The target was the head-to-tail stopper from Actinosynnema.

Target sequence: MGRPRFDREVCVSRPGPLSPTPDLVTGQPVNLPPVNTDGWASIRQRTTTNLGSSTESTTTTVTLHDGLFEPALAPALVDRATVVDHTTGERYEVDGQPAPRGPFVAAALRQVSDMQEVQP

Starting binder sequence: DNGMTEKERTEYIHREGMPVVEELVKELDDPQLKKDTLELAKEFVKEGDAEWFVPLIYYIIRVLRKAGKKKAADRLEKKLEAIQ

The two are predicted to dock like this:
Amino acid sequence: MGRPRFDREVCVSRPGPLSPTPDLVTGQPVNLPPVNTDGWASIRQRTTTNLGSSTESTTTTVTLHDGLFEPALAPALVDRATVVDHTTGERYEVDGQPAPRGPFVAAALRQVSDMQEVQP
Amino acid sequence: DNGMTEKERTEYIHREGMPVVEELVKELDDPQLKKDTLELAKEFVKEGDAEWFVPLIYYIIRVLRKAGKKKAADRLEKKLEAIQ
Repeated sequence: MGRPRFDREVCVSRPGPLSPTPDLVTGQPVNLPPVNTDGWASIRQRTTTNLGSSTESTTTTVTLHDGLFEPALAPALVDRATVVDHTTGERYEVDGQPAPRGPFVAAALRQVSDMQEVQP
Repeated sequence: DNGMTEKERTEYIHREGMPVVEELVKELDDPQLKKDTLELAKEFVKEGDAEWFVPLIYYIIRVLRKAGKKKAADRLEKKLEAIQ
């Protein structure tokens, strides 16, 4: 595990653009397939808030992360994009609008605990 | 960690790492990348951020390798590893 390094390979998936053709069954708008972009990032865990956050359990753990992403990932880094860390398999969702930071794009991340990846 | 405080470790990393940053930017060809790298490194020092200070250096080393400056990248990576 250790310290964050800028050698993690990630996949950033943004929702595809809206299809010009709605779903033929439901008549509802549908998006084209997600767009995936691979690149390099550094993701770190921030200090979590331990007090005053629980409403449904004894304590709600708020796990906050943020990341620095190489500039090639900028077009994919939109609010609610999914970030998968290929090294660990951990999944994140971009939380809010990413912003430039030096040579990088900075984004706040919310860790996604739902691990419904392919089963053997 | 061997009993070093977080503050002491941060100060050590910044003190030893800033010369590496200065050498790195001298090897870069892109003036904007030089500027952005130096400014961000100084910002991390001001904020007391050792956690992204090191990743910044690794990123620029990768840029040097992709630009064909393998000898400089190897030398500077060795210096960075000696800090850690």

All structures and changes in binding described here were computed, and none was confirmed by measurement.

## Mutant 1

Changing binder leucine 40 to asparagine and proline 55 to valine gave far higher predicted affinity than the starting design. In helix 2, Asn40 kept leucine's contacts with target Gly102 and Pro103 but released Arg101 and Phe104, and binder Glu43 lost its salt bridge to Arg101. In helix 3, Val55 added target Pro4 to proline's partners, Arg5, Phe6 and Ser42. Binder Glu51 and Val54 also reached Pro4. Removing proline may have steadied the helix, although neither substitution was tested alone. Both were carried forward as the running best.

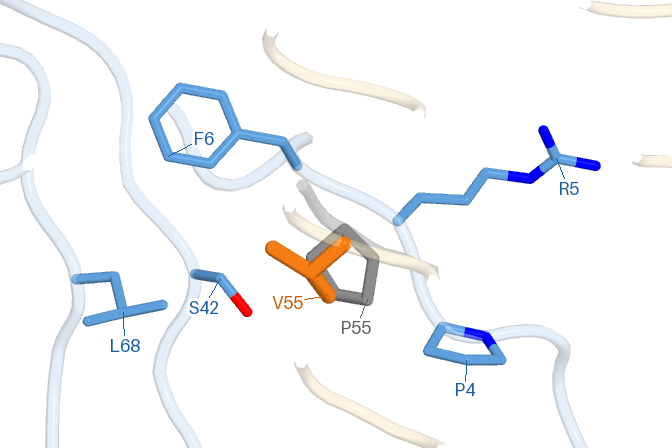
Proline 55 to valine near target Pro4, Arg5, Phe6 and Ser42, with the old side chain gray, the new one orange and target residues blue. Only one of the repeated predictions is pictured each time, with dashes for its possible hydrogen bonds; the text follows the consensus of the predictions, so the two can differ.

## Mutant 2

The predicted affinity conferred by glutamate 43 to glutamine and aspartate 49 to glutamate trailed that of the running best. Gln43 lost a marginal contact with target Arg101. In the loop before helix 3, Asp49 had formed a salt bridge with target Arg44, whereas Glu49 only brushed Arg101, suggesting that length mattered as well as charge.

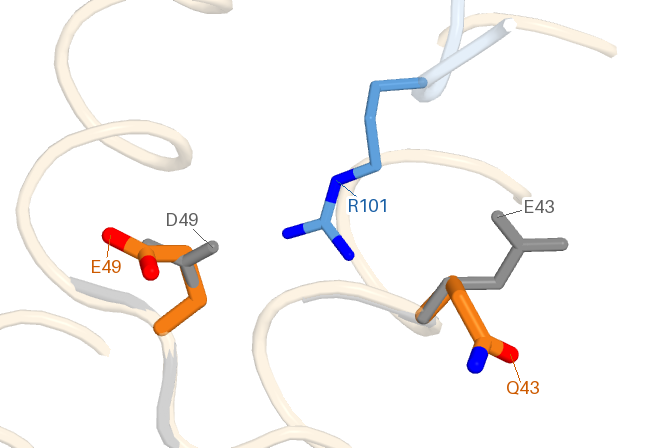
Aspartate 49 to glutamate and glutamate 43 to glutamine near target Arg101, with the old binder laid onto the new pose.

## Mutant 3

With glutamate 51 to methionine and arginine 62 to leucine, affinity was expected to fall sharply. Met51 still lay against target Pro4 and Arg44 but could not form the salt bridge to Arg44. Leu62 touched target Phe6 and Trp40 without arginine's hydrogen bond to the Phe6 backbone. Nonpolar contact apparently could not replace these polar links from helix 3.

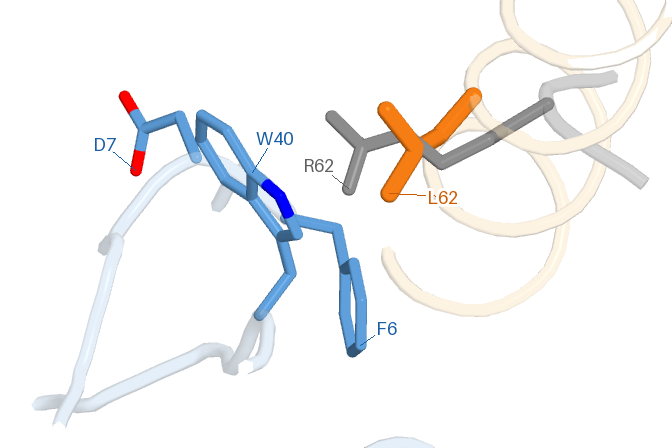
Arginine 62 to leucine near target Phe6, Asp7 and Trp40.

## Mutant 4

The mutant carrying glutamate 51 to arginine and tyrosine 58 to phenylalanine was predicted to bind much less tightly than the running best. Arg51 put a positive charge beside target Arg44, probably turning attraction into repulsion. Phe58, also in helix 3, kept tyrosine's contact with target Arg5 but lost Pro4.

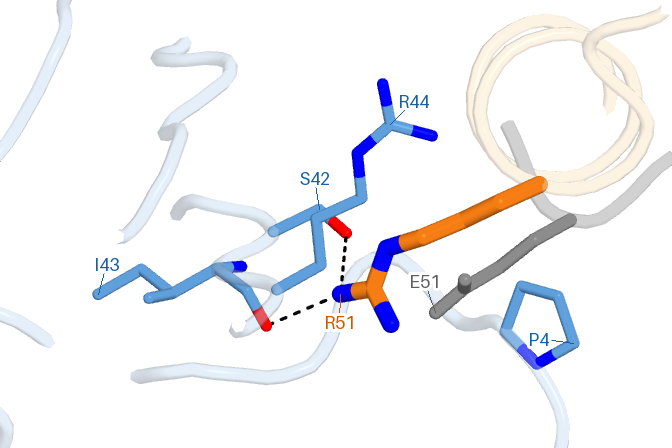
Glutamate 51 to arginine near target Pro4 and Arg44.

## Mutant 5

According to the model, tryptophan 52 to tyrosine and arginine 62 to tryptophan greatly lowered affinity. Trp52 had hydrogen-bonded to target Ser42 and covered Arg44, Asp66, Gly67 and Leu68. The smaller Tyr52 met only Leu68 and Arg101, probably leaving that surface underfilled. Trp62 touched target Phe6, Trp40 and Glu70 but gave up the backbone hydrogen bond.

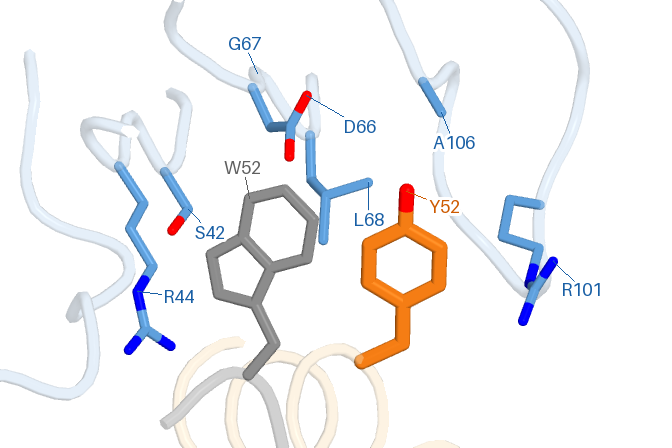
Tryptophan 52 to tyrosine near target Ser42, Arg44, Leu68 and Arg101.

## Mutant 6

Valine 20 to isoleucine with asparagine 40 to aspartate gave far lower predicted affinity than the running best. Position 20, in helix 1, had no lasting target contact either way. Asp40 left target Pro103, gaining a salt bridge to Arg101 and a hydrogen bond to the Gly102 backbone. Meanwhile, binder Val55, Tyr58 and Arg62 each lost an interaction, so the local gain may have come at the expense of helix 3.

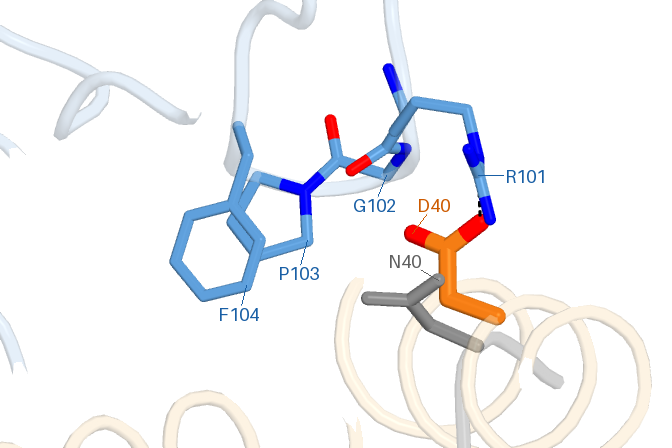
Asparagine 40 to aspartate near target Arg101, Gly102 and Pro103.

## Mutant 7

The computed affinity with tyrosine 58 to phenylalanine and arginine 62 to glutamate fell far short of the running best. Phe58 kept target Pro4 but exchanged Arg5 for Arg3. Glu62 made no steady target contact, which fitted its inability to donate arginine's hydrogen bond. Binder Glu81 also lost a salt bridge to target Arg5.

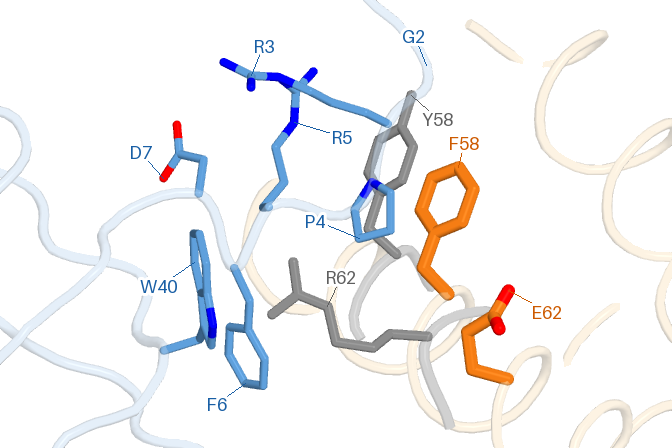
Tyrosine 58 to phenylalanine and arginine 62 to glutamate near target Pro4, Arg5, Phe6 and Trp40.

## Mutant 8

Following aspartate 36 to threonine and tyrosine 59 to methionine, a large drop in affinity was predicted. Thr36, in helix 2, retained target Gly102 but lost Pro103. Tyr59, in helix 3, had spanned target Phe6, Pro103 and Phe104, while Met59 reached only Phe104 and Glu70. A flexible chain may have fitted less well than a ring among these cyclic side chains.

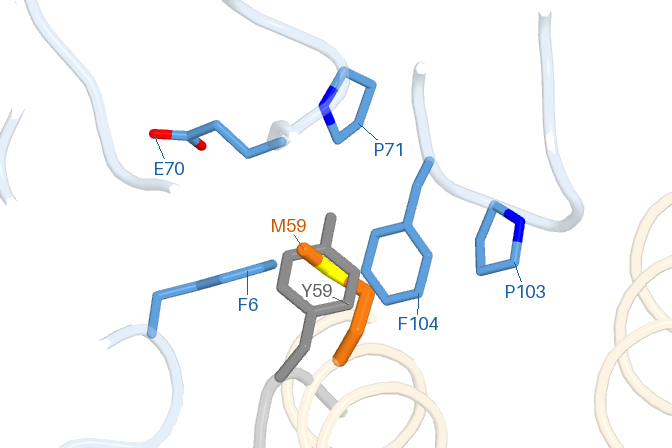
Tyrosine 59 to methionine near target Phe6, Glu70, Pro103 and Phe104.

## Mutant 9

The mutant with glutamate 43 to asparagine and glutamate 51 to isoleucine bound far less tightly than the running best in the prediction. Neither new residue held a target contact. Glu43 had only grazed target Arg101, so losing Glu51's contact with Pro4 and salt bridge to Arg44 seemed the likelier cause.

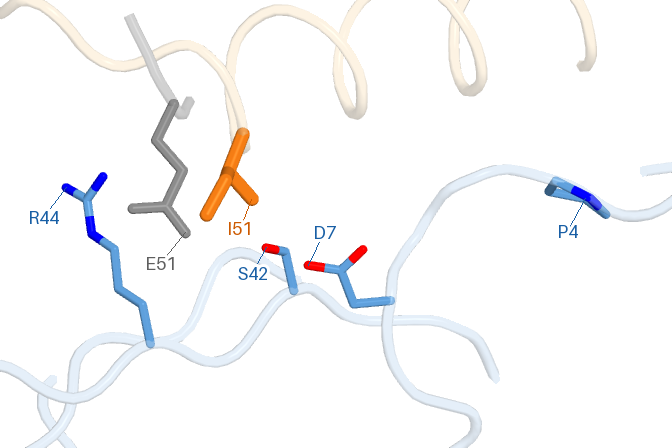
Glutamate 51 to isoleucine near target Pro4 and Arg44.

## Mutant 10

In the model, threonine 37 to leucine and phenylalanine 44 to tyrosine lowered affinity. In helix 2, Leu37 pressed against target Pro103, which threonine had scarcely reached, and Tyr44 lay against target Arg101 as phenylalanine had. Salt bridges appeared elsewhere, but binder Asp36, Val55 and Tyr58 each lost a contact. This mixture did not clearly explain the decline.

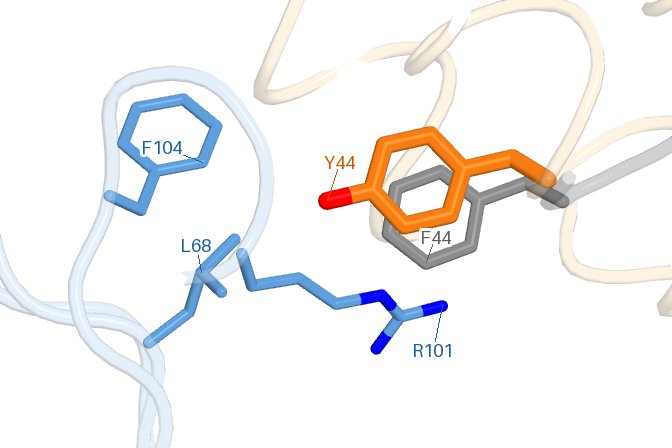
Phenylalanine 44 to tyrosine near target Leu68, Arg101 and Phe104.

## Mutant 11

Glutamate 43 to alanine with tyrosine 59 to histidine left predicted affinity far below the running best. Ala43 did not reach target Arg101. His59 kept target Pro103 and Phe104 but lost Phe6, and binder Arg62 lost its hydrogen bond. The smaller, more polar ring seemed unable to span the site.

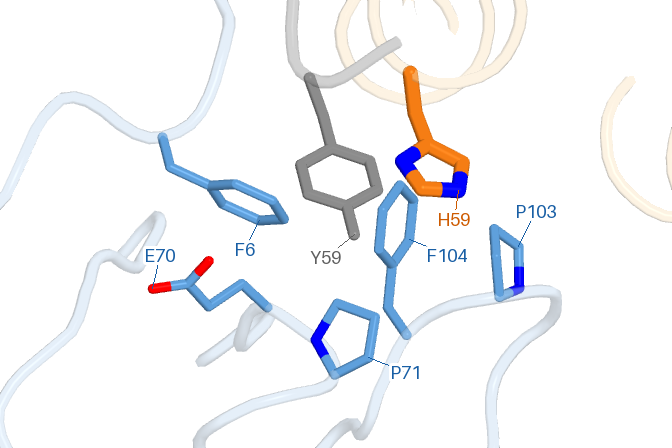
Tyrosine 59 to histidine near target Phe6, Pro103 and Phe104.

## Mutant 12

The modelled affinity conferred by leucine 56 to histidine and glutamate 81 to lysine lagged far behind the running best. His56, in helix 3, touched target Pro103 and Phe104 as leucine had, but brought polarity to a nonpolar patch. In helix 4, Lys81 lost glutamate's salt bridges to target Arg3 and Arg5. Either could have been costly.

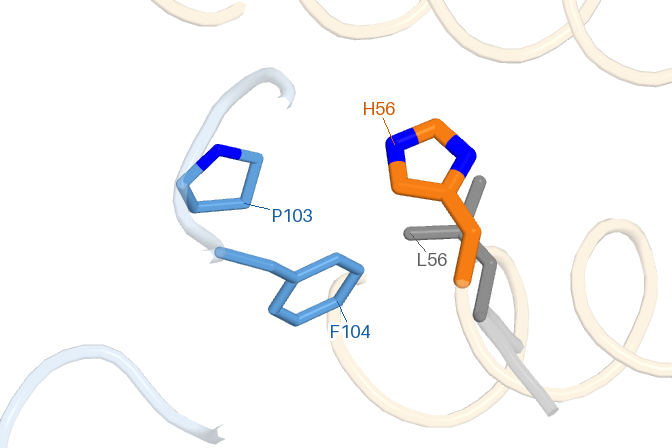
Leucine 56 to histidine near target Pro103 and Phe104.

## Mutant 13

With tyrosine 58 to leucine and tyrosine 59 to tryptophan, affinity was expected to decrease steeply. Leu58 abandoned target Pro4 and Arg5 for Phe6. Trp59 kept target Pro103 and Phe104 and spread to Trp40, Glu70 and Pro71, but lost Phe6. Its bulk may have displaced helix 3, since binder Val55 lost contacts and Arg62 its hydrogen bond.

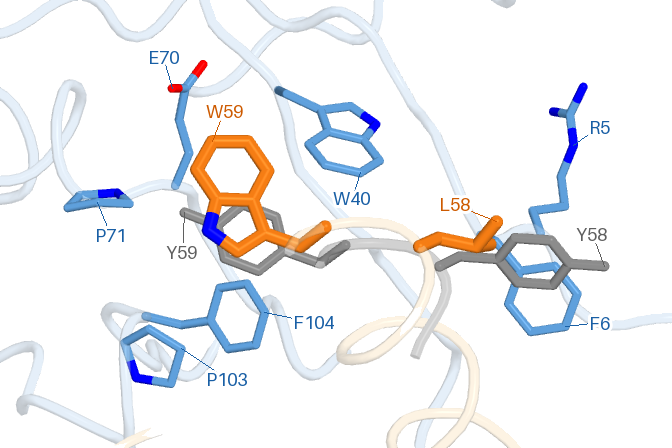
Tyrosine 59 to tryptophan and tyrosine 58 to leucine near target Arg5, Phe6, Trp40 and Phe104.

## Mutant 14

The mutant carrying histidine 14 to leucine and phenylalanine 44 to tyrosine was predicted to bind more tightly than the running best. Position 14, in helix 1, had no steady target contact before or after. Tyr44 stayed against target Arg101, and binder Glu43 regained its salt bridge there. Both features had also appeared in mutant 10, so either Leu37 had masked a benefit or Leu14 helped indirectly, perhaps through the binder's fold. Both substitutions were carried forward into the new running best.

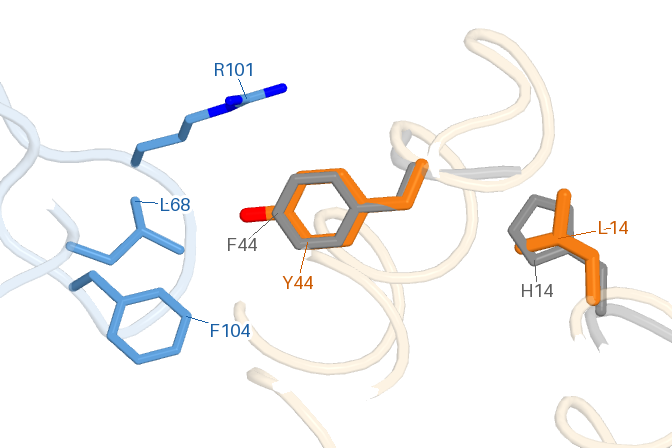
Phenylalanine 44 to tyrosine and histidine 14 to leucine, with target Leu68, Arg101 and Phe104.

## Mutant 15

According to the model, lysine 7 to glutamate and leucine 28 to isoleucine left affinity about the same. These positions, in helix 1 and a loop, made no lasting target contact in either form, which probably explained the tolerance. Neither substitution was kept.

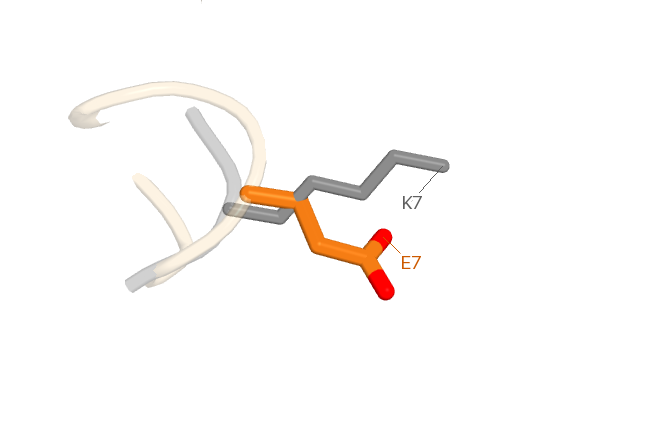
Lysine 7 to glutamate, with no target residue close enough to be drawn.

## Mutant 16

Aspartate 36 to threonine with glutamate 51 to proline gave far lower predicted affinity than the running best. Thr36 again lost target Pro103. Pro51 kept target Pro4 but lost Arg44 entirely. As with methionine, arginine and isoleucine, the missing negative charge offered a plausible explanation.

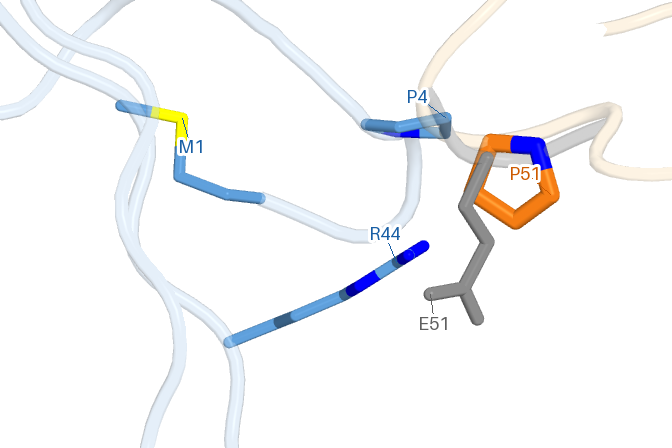
Glutamate 51 to proline near target Met1, Pro4 and Arg44.

## Mutant 17

The predicted affinity conferred by glutamate 6 to glutamine and tyrosine 44 to proline fell far below that of the running best. Gln6, in helix 1, lost only a glancing contact with target Met1. Pro44 lost the ring's contact with target Arg101 and probably distorted helix 2, where binder Asp36 released Gly102 and Pro103, and Glu43 lost its salt bridge.

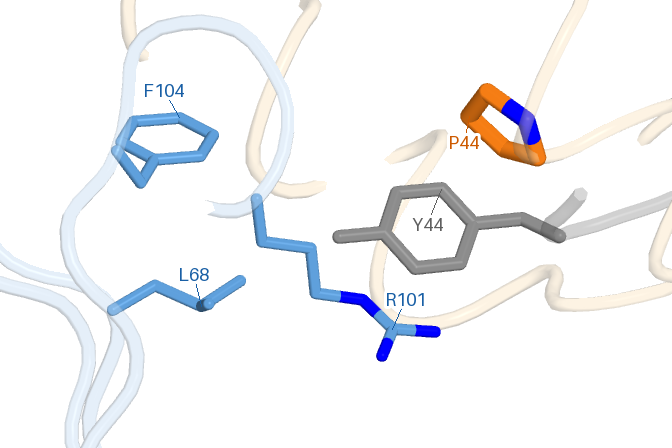
Tyrosine 44 to proline near target Leu68, Arg101 and Phe104.

## What the predictions favored

The best design was mutant 14, which carried Leu14, Asn40, Tyr44 and Val55. It had a confidently modelled interface and far higher predicted affinity than the starting design.

Final binder sequence: DNGMTEKERTEYILREGMPVVEELVKELDDPQLKKDTLENAKEYVKEGDAEWFVVLIYYIIRVLRKAGKKKAADRLEKKLEAIQ

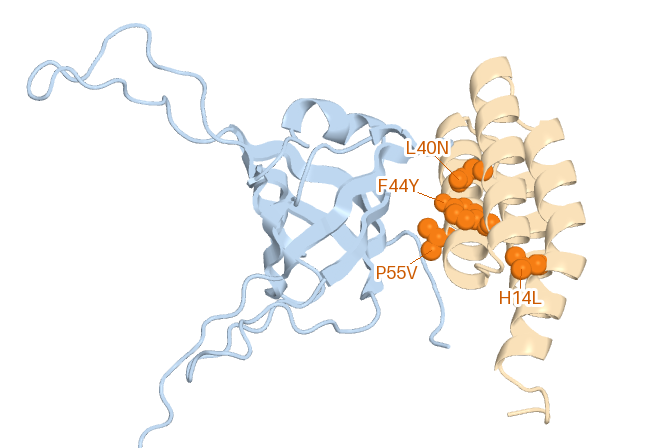
The whole final complex, with the target pale blue, the binder pale orange and side chains that differ from the start as orange spheres.

Because substitutions came in pairs, individual preferences remained inferences. Helix 3 carried most of the interface. The predictions favored binder Trp52 over target Ser42, Arg44 and Leu68, with Val55 and Tyr58 against Pro4 and Arg5. They favored nonpolar Leu56 against target Pro103 and Phe104, a tyrosine-sized ring at 59 linking that patch to Phe6, and Arg62 donating a hydrogen bond to the Phe6 backbone.

The target's arginines suited acidic partners: binder Asp49 and Glu51 for Arg44, and Glu43 and Glu47 for Arg101, beside an aromatic ring at binder position 44. Small, polar Asp36 and neutral Asn40 suited target Gly102 and Pro103.

The predictions argued against removing or reversing the charge at binder position 51, replacing Arg62, resizing the rings at 52 and 59, and placing proline at 44 or 55. They also disfavored new contacts that came with a loosening of helix 3 on the target.